Designing a nanobody against a plant pentatricopeptide repeat protein

How does a binder grip a mostly helical surface where leucines and valines lie among glutamines and arginines? It has to cover the greasy side chains while leaving their polar neighbours with partners, whether protein or water. Our target is the pentatricopeptide repeat-containing protein At5g15300-like from Petrosaviidae, possibly just one domain of it. No binding was measured: every structure and outcome here is a computed prediction.

The target sequence: MIRKSRRKREHAEIWPWCRSLRALRQIHGLMVVRGFLSDPSTLRELIFCSAISIPFAMPYALQLFDQIPHPDLFIWNTVIRGAAHTATPLDAVSLFSRMELSGARPNKLTFPFLLRACTKLSSPFLGSQFHSKILKLG

The starting nanobody: EVQLVESGGGLVQPGGSLRLSCAASDYTFSDNVMGWYRQAPGKGREFVAAIPNPDLTEYADSVKGRFTISRDNSKNTVYLQMNSLRAEDTAVYYCAANLGYGSMELYWGQGTQVTVSS

Backbone model:
């Protein structure tokens, strides 16, 4: 799958090839062996591939996420987005609660997928609460 | 807990060859990504080579063309063939592995000494 994009200086080119669970496992293990997980961009790409790019890989994304001691805002927004598109969209609301309890501040990109989750949950009350939070940012 | 056991180190003259082996005991998983690091006296560990699967290899620029990493998944073993050895290749060589399962952990062997000297 990935032939020539394994060079450490070309790691930005490896991520478009992360399109299957098998490729994700290989890229993830390579990033660990190379010591690249200290780079926030590597963590963002792993989370994005597993939560968004690869179907049905959200459990892998959450396992990665739980090992990140201080997720940045991109990572929070990405796992919330991924969870909102699963069969259990309440997980996106739960992740948002964890985000706020951790002291991370949502931004305007946090909420569109929470609103989508509220629609799937048929909860206009939650939707109204998130709409209010969006207006206060703005 | 997995154990990584390196072998094959020793003393060799410049231009010589050595073959290192690293066997993973107590685990037989084919999902692991394995590699080699080295640490010269007074320096930090530096990446040498990695093999995410049998058909994919990655090398540090300093060893390209001279070192070859390979693996035998049936023996849970990774190899480093080191040719055209130079004095600057003198180091303790460590096997490293990520055992999969979504883990961010890197497991290390105890190391094997390679000395390149006249």
């Amino acid at each position: 799958m990935i032939r020539k994009s394994r060079r450490k200086r070309e790691h930005a080119e490896i991520w478009p090839w992360c399109r299957s669970l098998r490729a994700l496992r290989q890229i993830h293990g390579l990033m660990v062996v190379r010591g690249f997980l200290s780079d926030p961009s590597t963590l963002r790409e792993l989370i994005f591939c597993s939560a968004i790019s690869i179907p049905f890989a959200m459990p892998y994304a959450l396992q990665l996420f739980d090992q990140i001691p201080h997720p940045d805002l991109f990572i929070w927004n990405t796992v919330i987005r991924g969870a909102a598109h699963t069969a259990t969209p309440l997980d996106a609301v739960s992740l948002f609660s964890r985000m706020e309890l951790s002291g991370a501040r949502p931004n305007k990109l946090t909420f569109p997928f929470l609103l989508r989750a509220c629609t799937k949950l048929s909860s206009p009350f939650l939707g109204s609460q998130f709409h209010s939070k969006i207006l206060k940012l703005g | 807990e997995v154990q990584l056991v390196e072998s094959g180190g020793g003393l060799v003259q410049p231009g010589g060859s050595l073959r290192l082996s690293c066997a993973a005991s107590d685990y037989t998983f084919s999902d692991n990504v394995m590699g080699w690091y080295r640490q010269a006296p007074g320096k930090g560990r530096e990446f040498v080579a990695a093999i995410p699967n049998p058909d994919l290899t990655e090398y540090a620029d300093s060893v390209k063309g001279r070192f070859t990493i390979s693996r035998d998944n049936s023996k849970n073993t990774v190899y480093l063939q080191m040719n055209s050895l130079r004095a600057e290749d003198t180091a303790v060589y460590y096997c490293a592995a990520n055992l999969g399962y979504g883990s961010m952990e890197l497991y290390w062997g105890q190391g094997t000494q390679v000395t390149v000297s006249s």

Residues are numbered sequentially along each chain, not by an antibody scheme. Each trial modifies the parent sequence, meaning the best design so far, and is judged against it.

1. What is the predicted effect of N98V on binding? Negative. In CDR3, the binder's Asn98 rests against target Gly29 and Val32, and valine does the same. Contacts shift elsewhere, and binder Tyr101 loses its backbone hydrogen bond to target Gln63, but the cause of the decline is unclear.

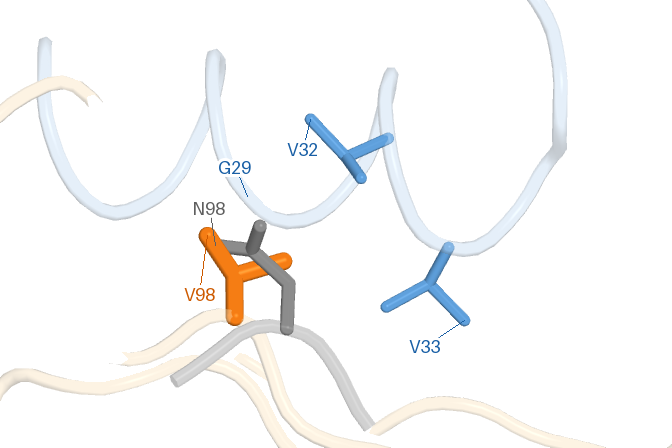
N98V beside target Gly29, Val32 and Val33, with the old side chain in gray, the new one in orange and target residues in blue. Dashes in these pictures mark polar contacts in a single prediction; the text follows the consensus of the predictions, so the two can differ.

2. Would V33L impair recognition of the target? Yes, severely: the prediction no longer places the binder with confidence. The binder's Val33, in CDR1, sits against target Gly29 and Val33. Glycine lets a neighbour come very close to a helix, so the longer leucine probably has no room.

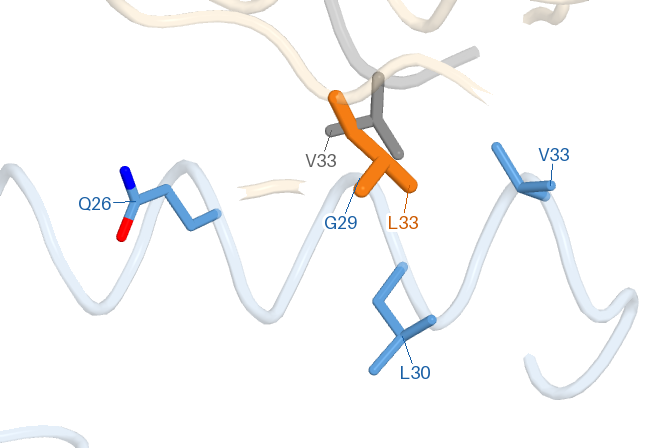
V33L with target Gln26, Gly29, Leu30 and Val33.

3. Should the E58Y variant bind worse than the parent sequence? Yes, it is predicted to. Glu58 in the binder's CDR2 touches target Leu30 and forms a salt bridge with target Arg34. Tyrosine keeps the leucine contact but gives up the charge pair, which likely explains the cost.

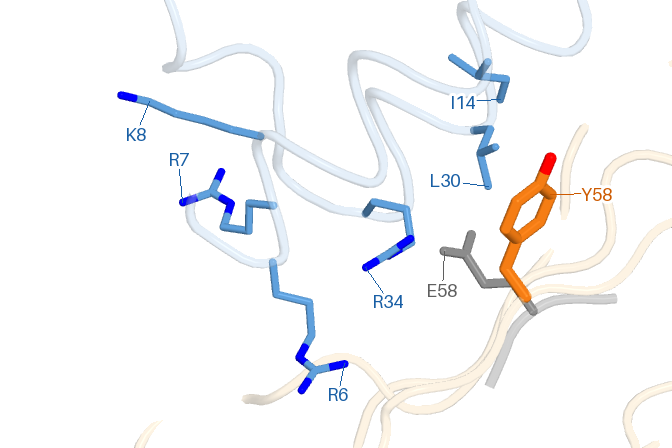
E58Y near target Leu30 and Arg34.

4. What happens to binding in the N53K variant? It is expected to go down. The binder's Asn53, also in CDR2, lies against target Gln26 and hydrogen-bonds to it. Lysine keeps the contact without the bond, suggesting that a short amide suits this glutamine better than a long, charged chain.

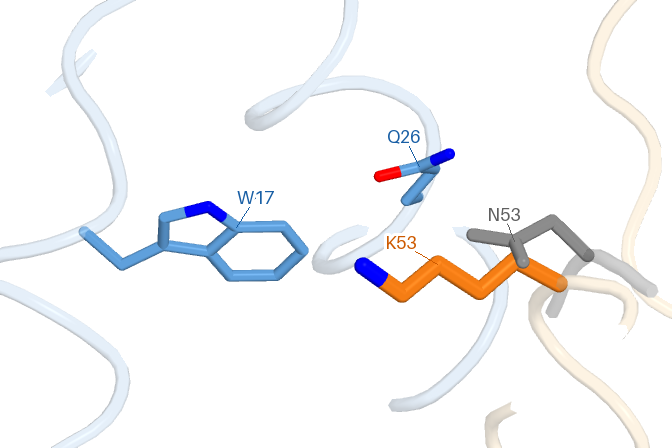
N53K with target Trp17 and Gln26.

5. Is N98R expected to enhance or reduce affinity? To reduce it sharply, with no reliable bound arrangement emerging. The space that binder Asn98 fills against target Gly29 and Val32 may be too tight for arginine. Since valine also fares worse, both shape and neutral polarity may matter here.

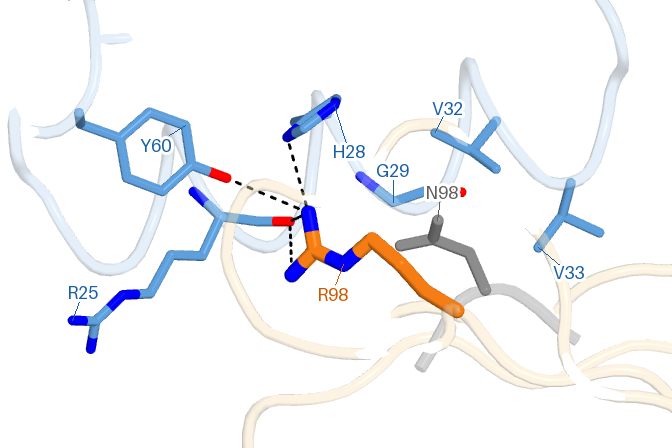
N98R among target Arg25, His28, Gly29 and Val32.

6. Is M104L a gain, a loss or neutral for binding? A predicted gain. The binder's Met104, in CDR3, nestles among target Leu37, Leu43, Leu64, Gln67 and Ile68. Leucine trades Ile68 for His28 and keeps the backbone hydrogen bond to Gln67. Its less flexible side chain may settle into this largely hydrophobic pocket more easily. The change joins the parent sequence.

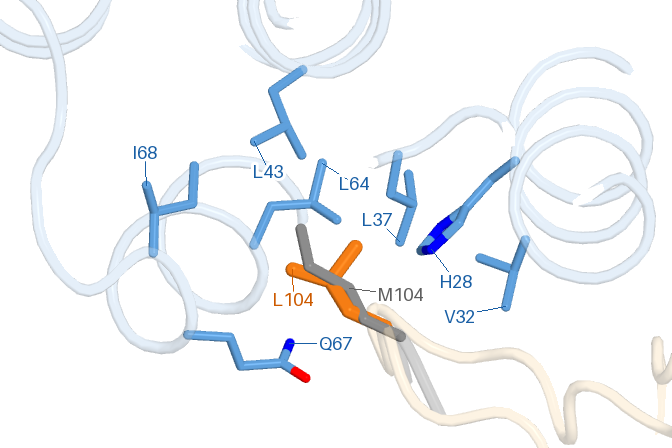
M104L surrounded by target His28, Leu37, Leu43, Leu64, Gln67 and Ile68.

7. What is the predicted effect of N32D? Positive. Asn32 in the binder's CDR1 has no consistent partner, whereas aspartate, nearly the same shape, forms a salt bridge with target Arg25. Binder Asn98 and Gly100 also gain hydrogen bonds to that arginine, which apparently outweighs binder Leu104 slipping from target His28 and Leu43. We carry Asp32 forward.

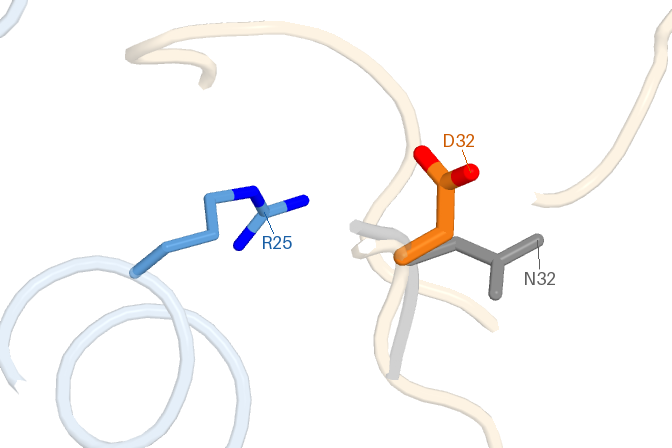
N32D next to target Arg25.

8. Would G102A/E105R impair recognition? No, recognition is predicted to improve. At binder position 102 in CDR3, alanine keeps glycine's backbone hydrogen bond to target Gln67 and adds contact with Tyr60, Gln63 and Leu64. Position 105 only grazes target Val32 and Gln67 with either residue, and binder Gly100 loses its bond to Arg25. The added methyl is a plausible explanation, but we cannot divide the credit. Both changes enter the parent sequence.

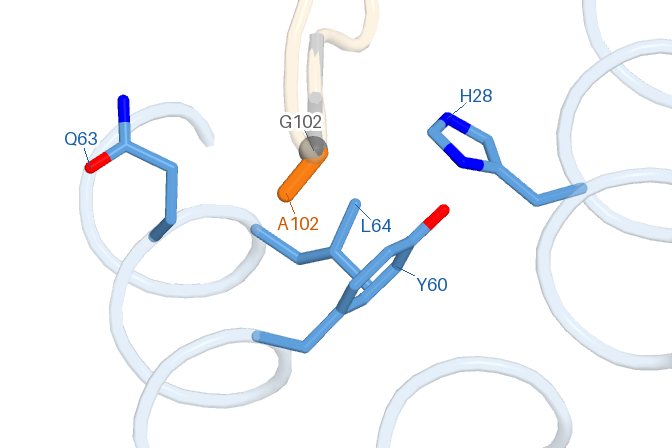
G102A with target His28, Tyr60, Gln63 and Leu64.

9. Should L56A/G100R bind worse than the parent sequence? No, the prediction is about the same. The binder's Leu56, in CDR2, only brushes target Gln26, and alanine has no lasting contact. Position 100 in CDR3 stays at the fringe of target Arg25 as glycine or arginine. Both positions seem peripheral, and neither change is kept.

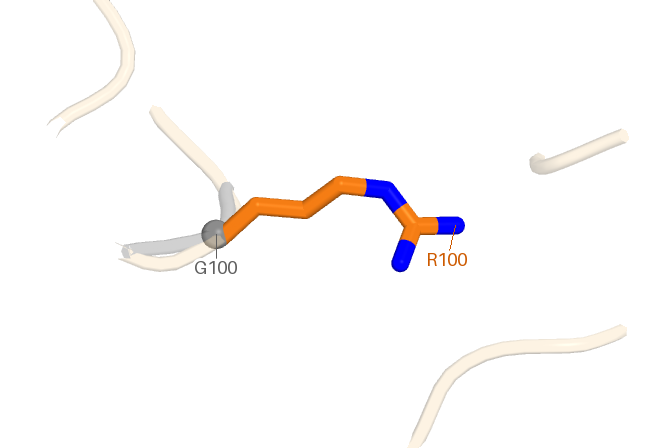
G100R, with no target residue close enough to be drawn.

10. What happens to binding with Y101K/S103W? The modelled binding goes down. In CDR3, the binder's Tyr101 lies against target Tyr60 and Gln63 and hydrogen-bonds to the Tyr60 backbone; lysine does none of this. Tryptophan keeps Ser103's backbone bond to target His28 and spreads over His28, Tyr60, Gln63, Leu64 and Gln67, but binder Asp32 loses its salt bridge. Either change could be responsible, and the tryptophan's broad contact does not rescue the pair.

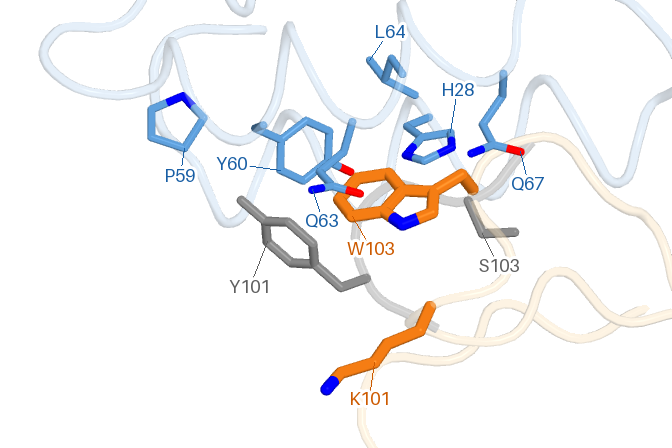
Y101K/S103W near target His28, Tyr60, Gln63, Leu64 and Gln67.

11. Is A50F/A102V expected to enhance or reduce affinity? To reduce it greatly. The binder's Ala50, in CDR2, scarcely reaches target Leu30 and Val33, while phenylalanine presses on both and on Arg34. Valine at 102 keeps alanine's partners. Elsewhere, binder Asp31 loses a salt bridge to target Arg25, and binder Tyr37 a hydrogen bond to the Arg34 backbone. Extra bulk at either position may be nudging the binder out of register.

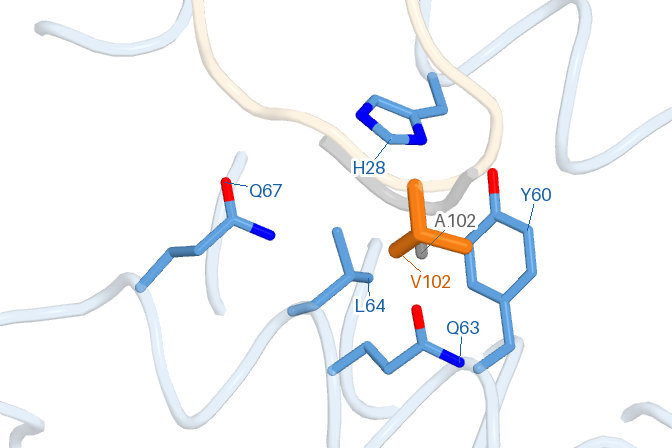
A102V with target His28, Tyr60, Gln63, Leu64 and Gln67.

12. Is A50R/P52H a gain, a loss or neutral? A large predicted loss, leaving no trustworthy complex. In the parent sequence, Ala50 lies near target Leu30 and Val33, and its CDR2 neighbour Pro52 rests on target Gln26 and Leu30. Larger, polar residues may crowd this helix face, and removing proline may reshape the loop, but the trial cannot separate these effects.

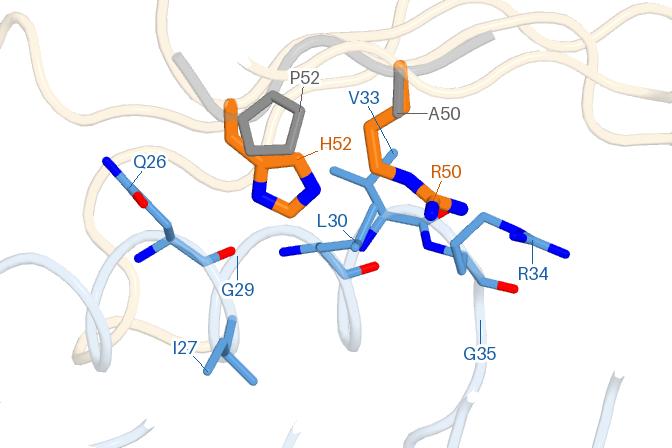
A50R/P52H laid onto the earlier design's pose, near target Gln26, Leu30, Val33 and Arg34.

13. What is the predicted effect of A102G/L104M? Negative. Both binder positions return to their starting residues. Glycine gives up alanine's contacts with target Tyr60, Gln63 and Leu64, while methionine keeps leucine's partners and adds Ile68. Binder Tyr101 also loses its bond to the Tyr60 backbone. The result agrees with trials 6 and 8, though it does not isolate alanine's contribution.

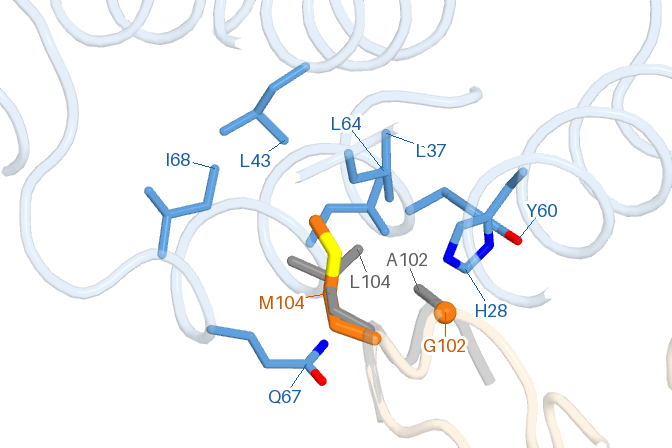
A102G/L104M with target Leu37, Tyr60, Leu64, Gln67 and Ile68.

14. Would Y101D impair recognition? Yes, heavily, according to the prediction. Aspartate hardly reaches target Gln63 and loses the tyrosine's hold on Tyr60. Binder Asp32 and Asn98 also let go of target Arg25. Lysine in trial 10 likewise accompanies a broken Asp32 salt bridge, so the ring may help position both CDR1 and CDR3.

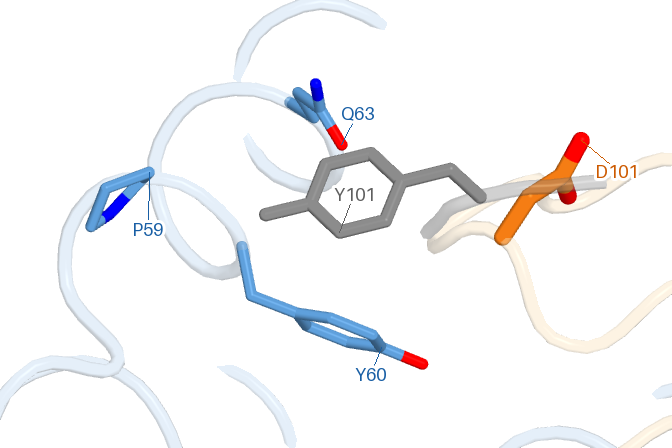
Y101D beside target Pro59, Tyr60 and Gln63.

15. Should L56V bind worse than the parent sequence? No, it is expected to bind about equally. Valine drops binder Leu56's faint contact with target Gln26, as alanine does in trial 9, so that contact seems to matter little. The parent sequence stays as it is.

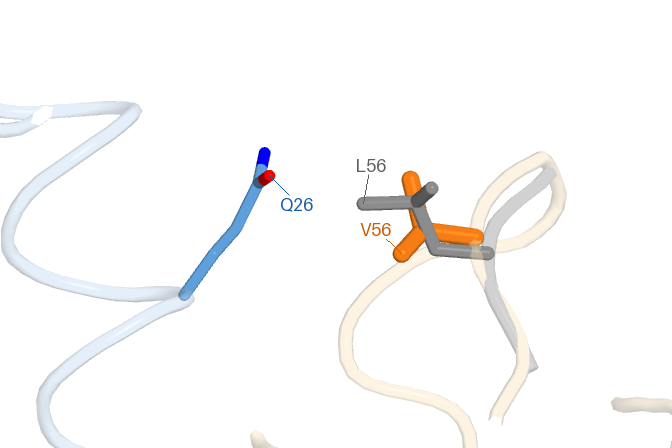
L56V near target Gln26.

16. What happens to binding with V33P/L106I? It is predicted to fall. Proline at binder position 33 keeps target Gly29 but exchanges target Val33 for Arg25. In CDR3, binder Leu106 covers target Val32 and Val33, whereas isoleucine reaches only Val33. Binder Asp31 also loses its salt bridge to Arg25. Poorer coverage of the valines may contribute, but neither change can be blamed alone.

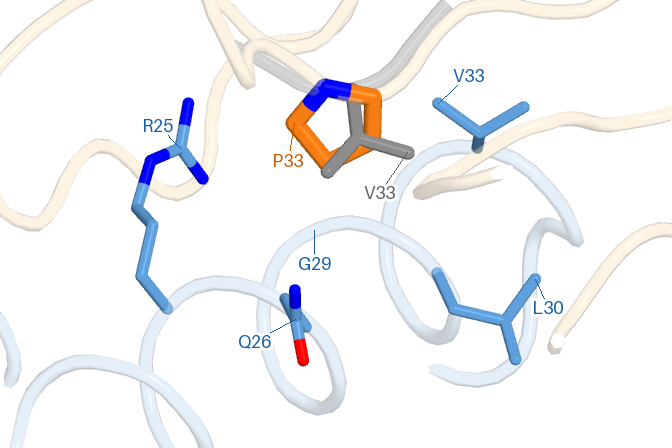
V33P with target Arg25, Gln26, Gly29, Leu30 and Val33.

The best design comes from trial 8 and carries N32D/G102A/M104L/E105R. It is predicted to bind far better than the starting nanobody, with a confidently modelled interface.

Its sequence: EVQLVESGGGLVQPGGSLRLSCAASDYTFSDDVMGWYRQAPGKGREFVAAIPNPDLTEYADSVKGRFTISRDNSKNTVYLQMNSLRAEDTAVYYCAANLGYASLRLYWGQGTQVTVSS

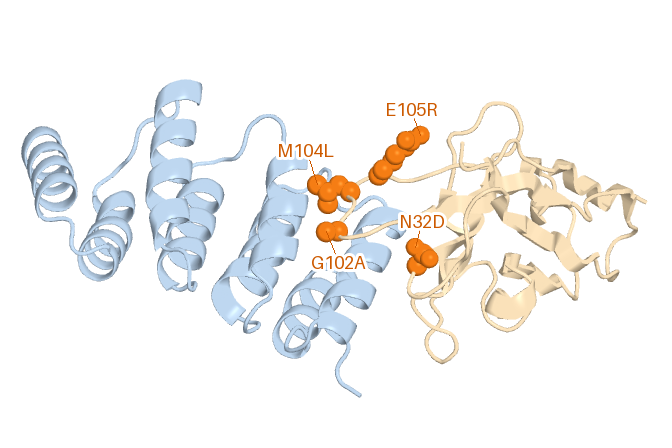
The final complex, with the target in pale blue, the binder in pale orange and side chains that differ from the start as orange spheres.

So what does this target want? The predictions favor acidic partners for its arginines: binder Asp31 and Asp32 for Arg25, and Glu58 for Arg34. They favor short amides at binder positions 53 and 98, bonding to target Gln26 and Arg25 respectively. The target's Gly29, Leu30, Val32 and Val33 appear to need a close fit, supplied by binder Val33, Pro52, Asn98 and Leu106.

Around target Tyr60, Leu64 and Gln67, the favored CDR3 has tyrosine at 101, leucine at 104 and probably alanine at 102, with backbone hydrogen bonds to target His28 and Gln67. Binder positions 56 and 100 appear tolerant, and the role of Arg105 is unresolved. The predictions argue against enlarging binder residues 33 or 98, replacing Tyr101 with a charged residue, removing the charge at 58 and, less certainly, adding bulk at 50.